# Designing a minibinder against a bacterial DUF6429 protein

A tryptophan sits on a strand of this bacterial DUF6429 domain-containing protein, offering its broad ring to a 90-residue minibinder built from three helices. The structures and outcomes described here all came from computational prediction, and none was measured in the laboratory.

Target sequence: MEERLTYDKDKLDEVCLALLYLTAFGEKHPWSPEMSYRAWKAFDHGVLDRLYEKGYIADSKNKAKSVLFMEGGFEKARELFEKYFSAEGEE

Starting binder sequence: QKILKELLEFRKELQEAWEEYKKERKAERDDDDDEDDEDEIEDAFFEQNMSALREALASILASIFSSGNGGEAATLAAAALALIRRAARQ

Backbone model:
Amino acid sequence: MEERLTYDKDKLDEVCLALLYLTAFGEKHPWSPEMSYRAWKAFDHGVLDRLYEKGYIADSKNKAKSVLFMEGGFEKARELFEKYFSAEGEE
Amino acid sequence: QKILKELLEFRKELQEAWEEYKKERKAERDDDDDEDDEDEIEDAFFEQNMSALREALASILASIFSSGNGGEAATLAAAALALIRRAARQ
Repeated sequence: MEERLTYDKDKLDEVCLALLYLTAFGEKHPWSPEMSYRAWKAFDHGVLDRLYEKGYIADSKNKAKSVLFMEGGFEKARELFEKYFSAEGEE
Repeated sequence: QKILKELLEFRKELQEAWEEYKKERKAERDDDDDEDDEDEIEDAFFEQNMSALREALASILASIFSSGNGGEAATLAAAALALIRRAARQ
């Protein structure tokens, strides 16, 4: 059960942030720069804590089922989503 | 392309489900609304849908892992899937 693949932890954090984009929701205003976004806490707190320390999301150590994106965090999540997933279907 | 399309459809379906959930809760309130309840509405939505969301996300990540043939993307997808499964246990 503890079998783990070797991986770059910073890239894992980026992928997890990209996946938070998938569960992100906010006001009913698509692509507004003034929108406030939250995402479902899909992952273990370890990676969420690192994303908090990097300034992408607010503190996730609470009882809420979602976490708030910090300024620029949602846009970074979208950017990383496109980086990691938009090219995978080509080859 | 195929993987990206599946991820975007997942996101679209989640957004639609969230909007329908809010509409149903708003219709129940019918009178003066109480905007202070939004955090509770979000929590209830995710609590109600948690298993389905986790399963859908896990299915997509497993597909990425299978198609990656042990490359970096596949390794990262497998690691992310493990974090989702760990969160589901506690």

In the starting model, the binder's first helix lay against target Leu22, Phe25, Phe81 and Phe85. Its second helix crossed that tryptophan, Trp40, and reached target Lys65, while its third covered target Lys11, Leu12, Val15 and Phe43. Every mutation below was made in the binder, and each design was compared with the parent sequence, meaning the best design up to that point.

## Leucine 57 to proline

As long as leucine 57 to proline was included, the binder was predicted to underperform the parent sequence. Leu57, in the second helix, had only grazed target Leu22, Trp40 and Ala42, yet the proline design could not be placed on the target with confidence. Proline lacks the backbone NH that a helix needs for hydrogen bonding, so the likely cost was a distorted helix. The mutation was dropped.

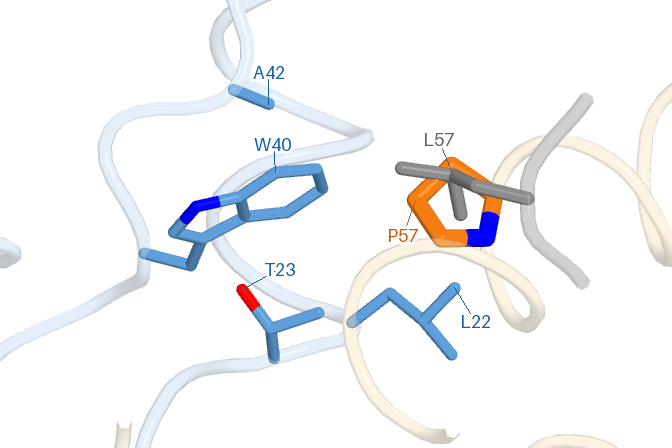
Leucine 57 to proline, with the old side chain in gray, the new one in orange, and target Leu22, Thr23, Trp40 and Ala42 in blue. Throughout, dashed lines are the polar contacts of just the one model drawn; only those that persist from model to model count as bonds in the text.

## Leucine 83 to tryptophan

For the leucine 83 to tryptophan design, expected binding was weaker than the parent sequence's. In the third helix, Leu83 had rested on target Leu12, Phe43 and Val47 and formed a backbone-to-backbone hydrogen bond with Asp44. Tryptophan preserved that bond but traded Phe43 for Asp44 and Gly46, and binder Gln15 lost touch with target Phe25. The ring may have been too bulky here, and it was not kept.

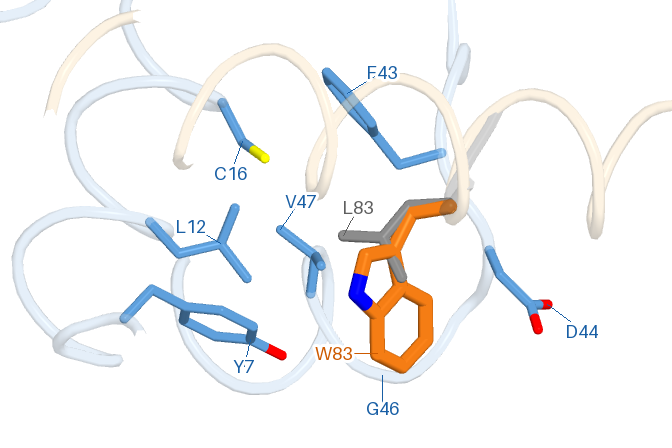
Leucine 83 to tryptophan, with target Leu12, Phe43, Asp44, Gly46 and Val47.

## Alanine 73 to phenylalanine

Put simply, alanine 73 to phenylalanine made the modelled binder stick more tightly. Ala73, in the third helix, had scarcely reached target Glu88, whereas phenylalanine settled against Tyr84 and Phe85. Burying an aromatic ring against these target rings probably outweighed the loss of contact between binder Leu83 and target Phe43. This design became the parent sequence.

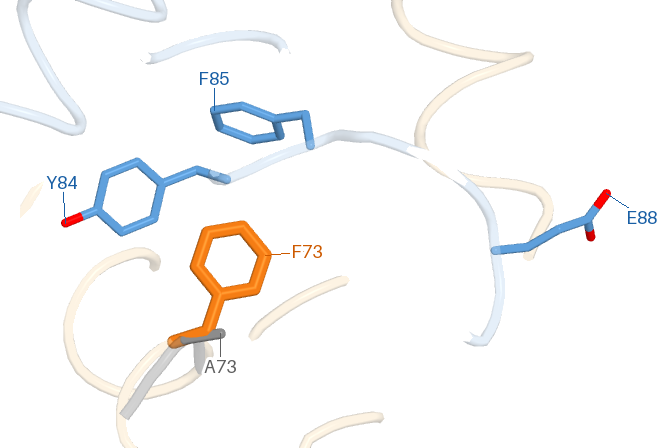
Alanine 73 to phenylalanine, with target Tyr84, Phe85 and Glu88.

## Leucine 8 to phenylalanine

With leucine 8 to phenylalanine included, predicted binding tracked the parent sequence closely. Either side chain leaned from the first helix onto target Phe81, so the ring found no new partner. Binder Arg11 gained a hydrogen bond to the backbone of target Ala24, and binder Leu83 regained target Phe43, without evident benefit. Leu8 stayed.

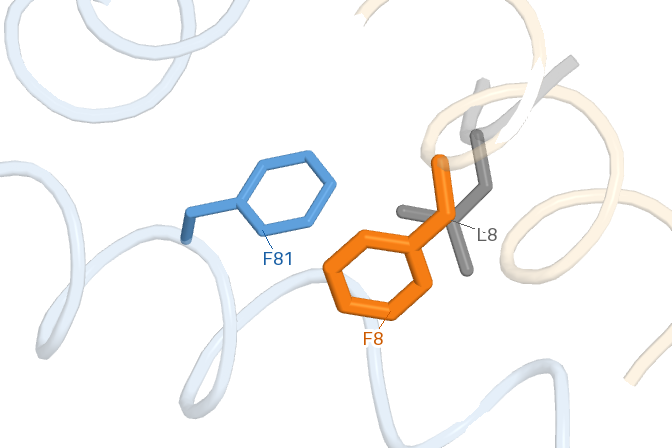
Leucine 8 to phenylalanine, beside target Phe81.

## Phenylalanine 46 to valine

The phenylalanine 46 to valine design was expected to bind on par with the parent sequence. Phe46, in the second helix, had touched target Trp40 and Lys65. Valine maintained those contacts and also met Phe25, suggesting that a smaller nonpolar group sufficed. The parent sequence was unchanged.

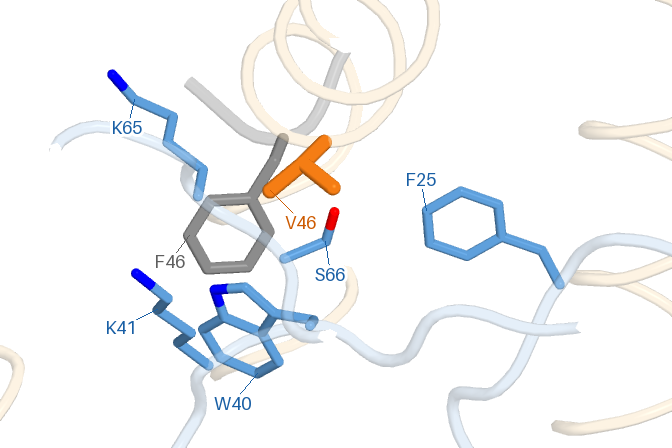
Phenylalanine 46 to valine, with target Phe25, Trp40 and Lys65.

## Leucine 7 to glutamine

In short, leucine 7 to glutamine made the predicted grip far weaker. Leu7, in the first helix, had nestled among target Leu22, Phe81 and Phe85, and glutamine lost Phe85. Binder Leu8 also left target Phe81, and the hydrogen bond to target Ala24 passed from binder Gln15 to Arg11. A new contact between binder Trp18 and target Glu27 did not compensate.

An amide gives up hydrogen bonds to water when buried, and these oily neighbours probably offered no replacement. The mutation was discarded.

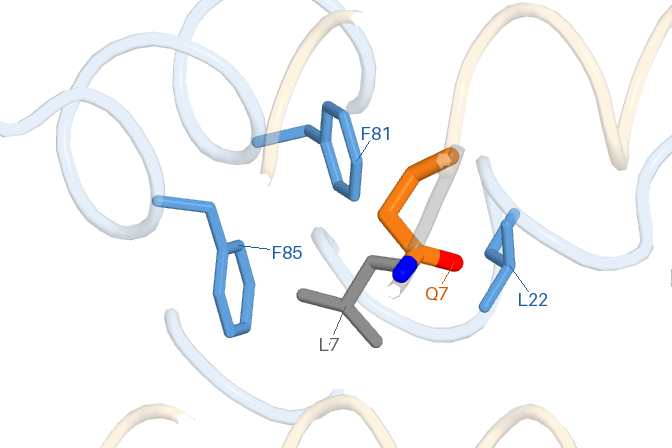
Leucine 7 to glutamine, with target Leu22, Phe81 and Phe85.

## Leucine 76 to alanine

As long as it carried leucine 76 to alanine, the binder was predicted to fall short of the parent sequence. From the third helix, Leu76 had spanned target Tyr7, Lys11, Leu12 and Val15. Alanine reached only Lys11, presumably leaving a nonpolar hollow unfilled. Leu76 was retained.

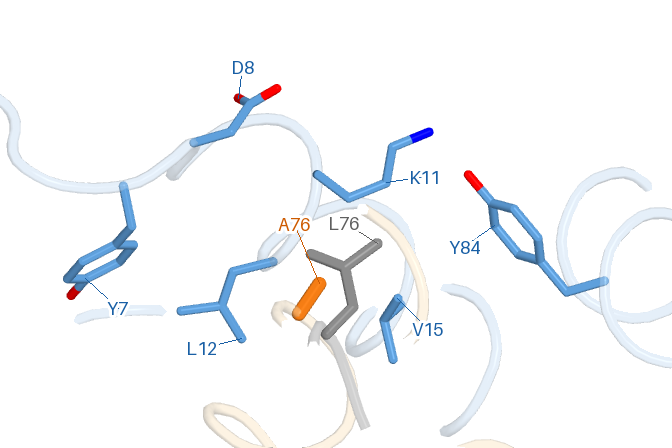
Leucine 76 to alanine, with target Tyr7, Lys11, Leu12 and Val15.

## Glutamate 72 to isoleucine, phenylalanine 73 to tryptophan and leucine 83 to glycine

For the design combining glutamate 72 to isoleucine, phenylalanine 73 to tryptophan and leucine 83 to glycine, expected binding was weaker than the parent sequence's. All lay in the third helix. Ile72 gave up the salt bridge to target Lys11, and Trp73 held target Tyr84 but not Phe85. Gly83 lost target Leu12, Val47 and the backbone bond to Asp44.

Any of these losses could have mattered, as could glycine's tendency to loosen helices, so no single mutation could be blamed. None was carried forward.

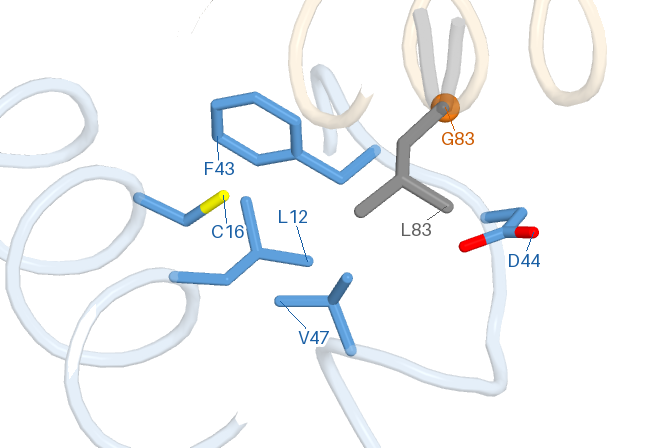
Leucine 83 to glycine, with target Leu12, Phe43, Asp44 and Val47.

## Alanine 87 to serine

Simply put, alanine 87 to serine left the modelled binder sticking just as before. Both small side chains, near the end of the third helix, rested on target Phe43, and the added hydroxyl made no hydrogen bond to the target. Binder Leu83 also recovered its contact with that ring, but the parent sequence stood.

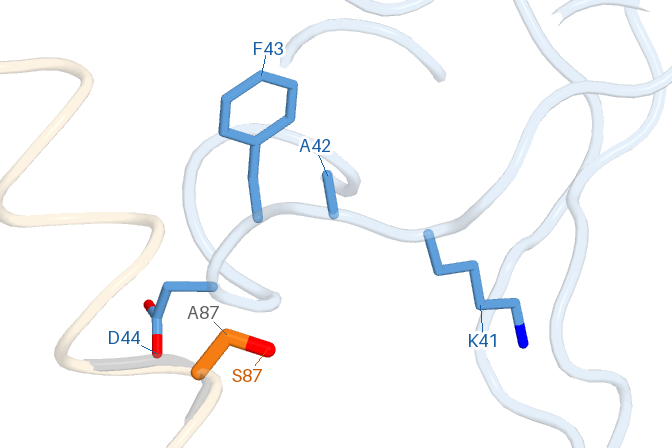
Alanine 87 to serine, with target Ala42, Phe43 and Asp44.

## Glutamate 42 to arginine

With glutamate 42 to arginine in place, the binder was predicted to outbind the parent sequence. Glu42, in the second helix, had formed a salt bridge with target Arg38 while sitting near the like charge of Glu27. Arginine reversed the arrangement, pairing with Glu27 and lying against Arg38 despite their shared charge.

Elsewhere, binder Arg11 bonded to the backbone of target Ala24, binder Phe46 reached target Ala39, and binder Phe73 reached target Val15. Since attraction and repulsion had merely swapped partners, the gain may have come from better seating. This became the parent sequence.

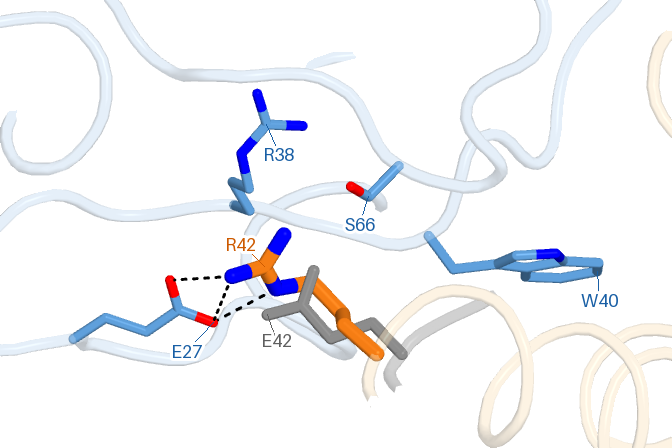
Glutamate 42 to arginine, with target Glu27 and Arg38.

## Arginine 54 to asparagine

For arginine 54 to asparagine, expected binding was level with the parent sequence's. Arg54, in the second helix, had lain against target Trp40. Asparagine did so too and added a hydrogen bond, but binder Leu57 slipped off the same ring. The effects may have cancelled, and Arg54 remained.

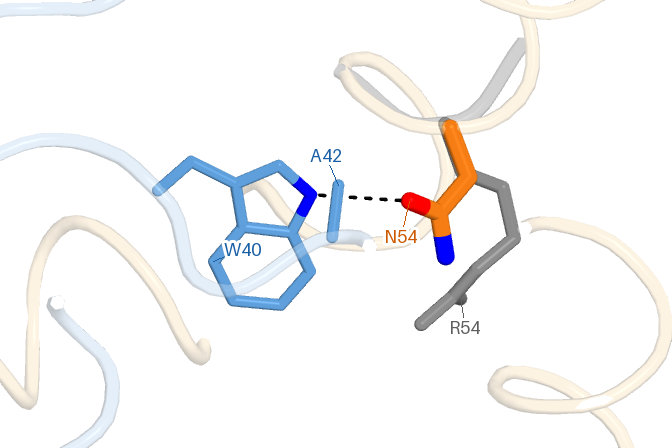
Arginine 54 to asparagine, with target Trp40 and Ala42.

## Glutamine 1 to serine

In plain terms, glutamine 1 to serine tightened the predicted hold on the target. At the binder's N-terminus, glutamine had brushed target Gly89 and Glu90, while serine brushed Phe85, Ala87 and Glu88. Such faint contacts did not explain the improvement. Ser1 joined the parent sequence.

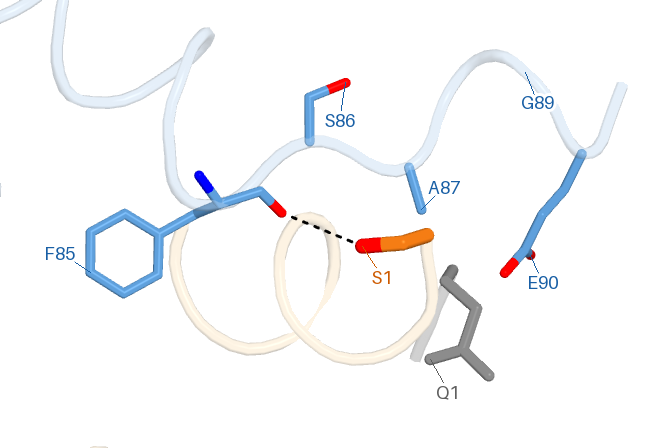
Glutamine 1 to serine, with target Phe85, Ala87, Gly89 and Glu90.

## Arginine 11 to leucine

As long as arginine 11 to leucine was present, the binder was predicted to fall far behind the parent sequence. Arg11, in the first helix, had lain along target Tyr21 and Leu22 while hydrogen bonding to the backbone of Tyr21 and Ala24. With leucine, no reliable binding arrangement emerged. Its side chain cannot donate hydrogen bonds, so an anchor had probably been removed. Arg11 was kept.

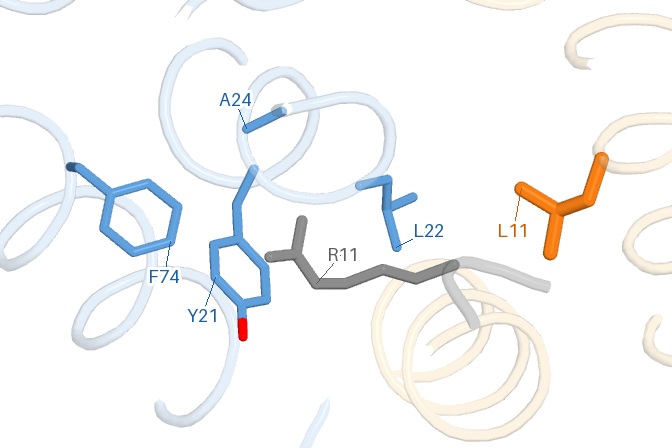
Arginine 11 to leucine, laid onto the parent sequence's pose, with target Tyr21, Leu22 and Ala24.

## Isoleucine 84 to arginine

We expected the isoleucine 84 to arginine design, from its model, to bind more weakly than the parent sequence. Ile84, in the third helix, had rested on target Phe43, whereas arginine found no lasting partner. The binder shifted, bringing its Ala78 onto target Tyr7 and Leu12 and its Ala82 into a backbone bond with target Asp44. Meanwhile binder Phe73 came away from target Val15, Tyr84 and Phe85.

Losing a nonpolar contact thus seemed to unseat a distant part of the helix. The mutation was dropped.

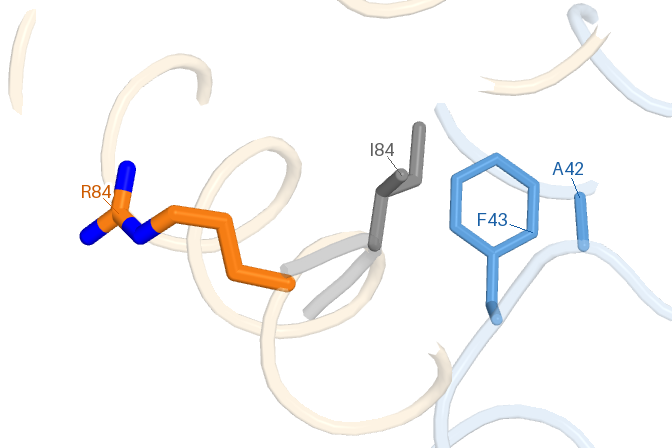
Isoleucine 84 to arginine, with target Ala42 and Phe43.

## Lysine 2 to arginine, aspartate 33 to valine and leucine 83 to serine

Put simply, lysine 2 to arginine, aspartate 33 to valine and leucine 83 to serine together made the modelled binder stick more tightly. Position 2, in the first helix, and position 33, in a loop, had no stable target contact before or after. Ser83 exchanged leucine's contacts with target Leu12 and Val47 for hydrogen bonds to Asp44, including its backbone.

A small hydroxyl may suit that aspartate in a way that tryptophan and glycine could not, although serine was never tested alone. All three mutations entered the parent sequence.

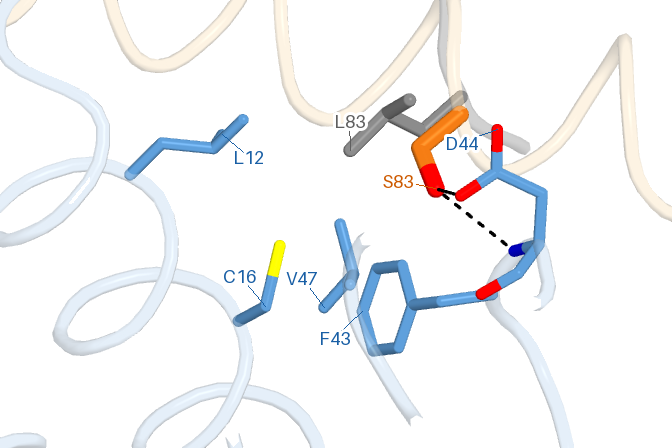
Leucine 83 to serine, with target Leu12, Phe43, Asp44 and Val47.

## Arginine 54 to asparagine in the updated sequence

With arginine 54 to asparagine included, predicted binding closely followed that of the updated parent sequence. Asparagine again added a hydrogen bond to target Trp40 while binder Leu57 lost contact with the ring. Binder Ile84 also reached target Ala42, but the trade still appeared even, and Arg54 stayed.

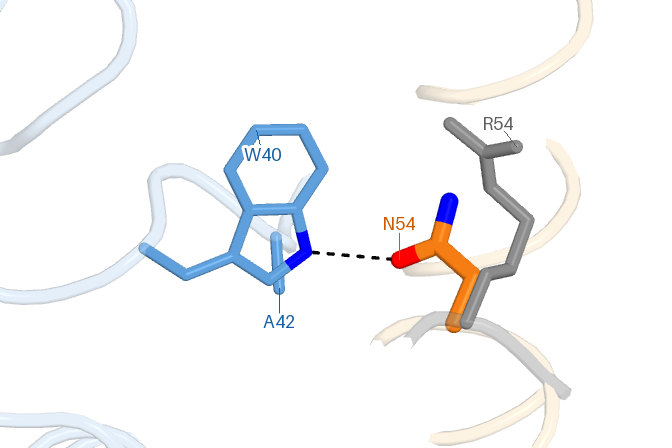
Arginine 54 to asparagine, beside target Trp40 and Ala42.

## Arginine 11 to lysine

For the arginine 11 to lysine design, expected binding was comparable to the parent sequence's. Lysine still lay along target Tyr21 and Leu22 and bonded to the Tyr21 backbone, although both it and binder Gln15 lacked the earlier bonds to target Ala24. Set beside the leucine result, this suggested that a long, positive donor reaching Tyr21 was what mattered. The parent sequence was unchanged.

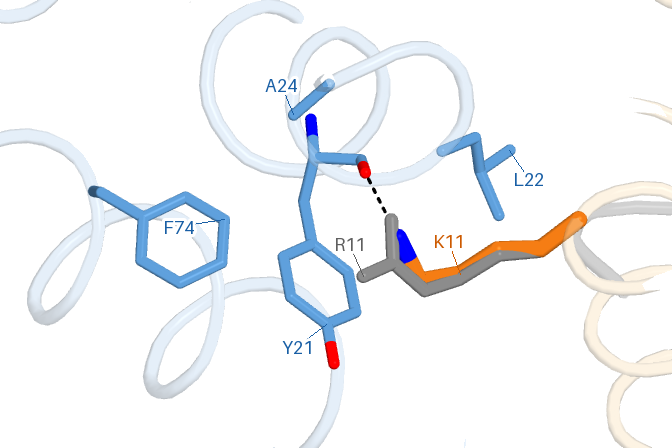
Arginine 11 to lysine, with target Tyr21, Leu22 and Ala24.

## Leucine 7 to alanine, leucine 14 to phenylalanine and glutamate 38 to leucine

In short, leucine 7 to alanine, leucine 14 to phenylalanine and glutamate 38 to leucine together left predicted binding much as before. In the first helix, Ala7 still touched target Leu22, Phe81 and Phe85, and Phe14 kept target Thr23 and Phe25. In the second, Leu38 removed a negative charge near target Glu27. Other contacts were reshuffled, with target Phe25 gaining binder Arg42 but losing Gln15 and Phe45.

Gains could have masked losses, but alanine's tolerance hinted that glutamine's problem at position 7 was polarity. These mutations were not adopted.

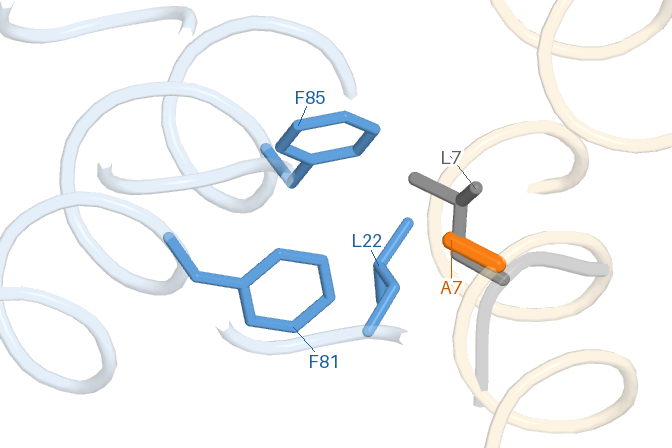
Leucine 7 to alanine, with target Leu22, Phe81 and Phe85.

## The best design

The best design carried Ser1, Arg2, Val33, Arg42, Phe73 and Ser83. It was predicted to bind far better than the starting binder, and its interface was modelled with confidence.

Final binder sequence: SRILKELLEFRKELQEAWEEYKKERKAERDDDVDEDDEDEIRDAFFEQNMSALREALASILASIFSSGNGGEFATLAAAALASIRRAARQ

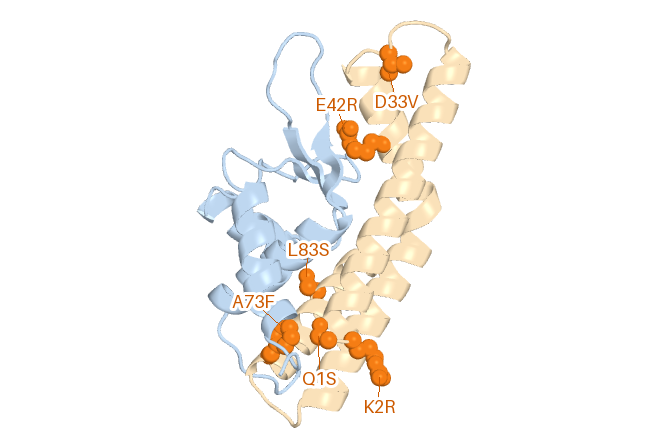
The final complex, with the target in pale blue, the binder in pale orange and the side chains that differ from the start as orange spheres.

## What this target wants from a binder

The predictions favored nonpolar side chains over the target's oily patches. These were binder position 7 against target Leu22, Phe81 and Phe85, Phe73 against target Tyr84 and Phe85, Leu76 over target Leu12 and Val15, and Ile84 on target Phe43. Around target Trp40 they were more permissive, accepting valine at binder position 46 and asparagine at 54.

Among polar contacts, they favored arginine or lysine at binder position 11 to meet the backbone of target Tyr21, and arginine at 42 to pair with target Glu27. Binder Ser83 beside target Asp44 and binder Glu72 beside target Lys11 also looked suitable, though the evidence came only from combined mutations.

The predictions argued against glutamine at binder position 7, leucine at 11, alanine at 76, tryptophan at 83, arginine at 84 and proline within the second helix.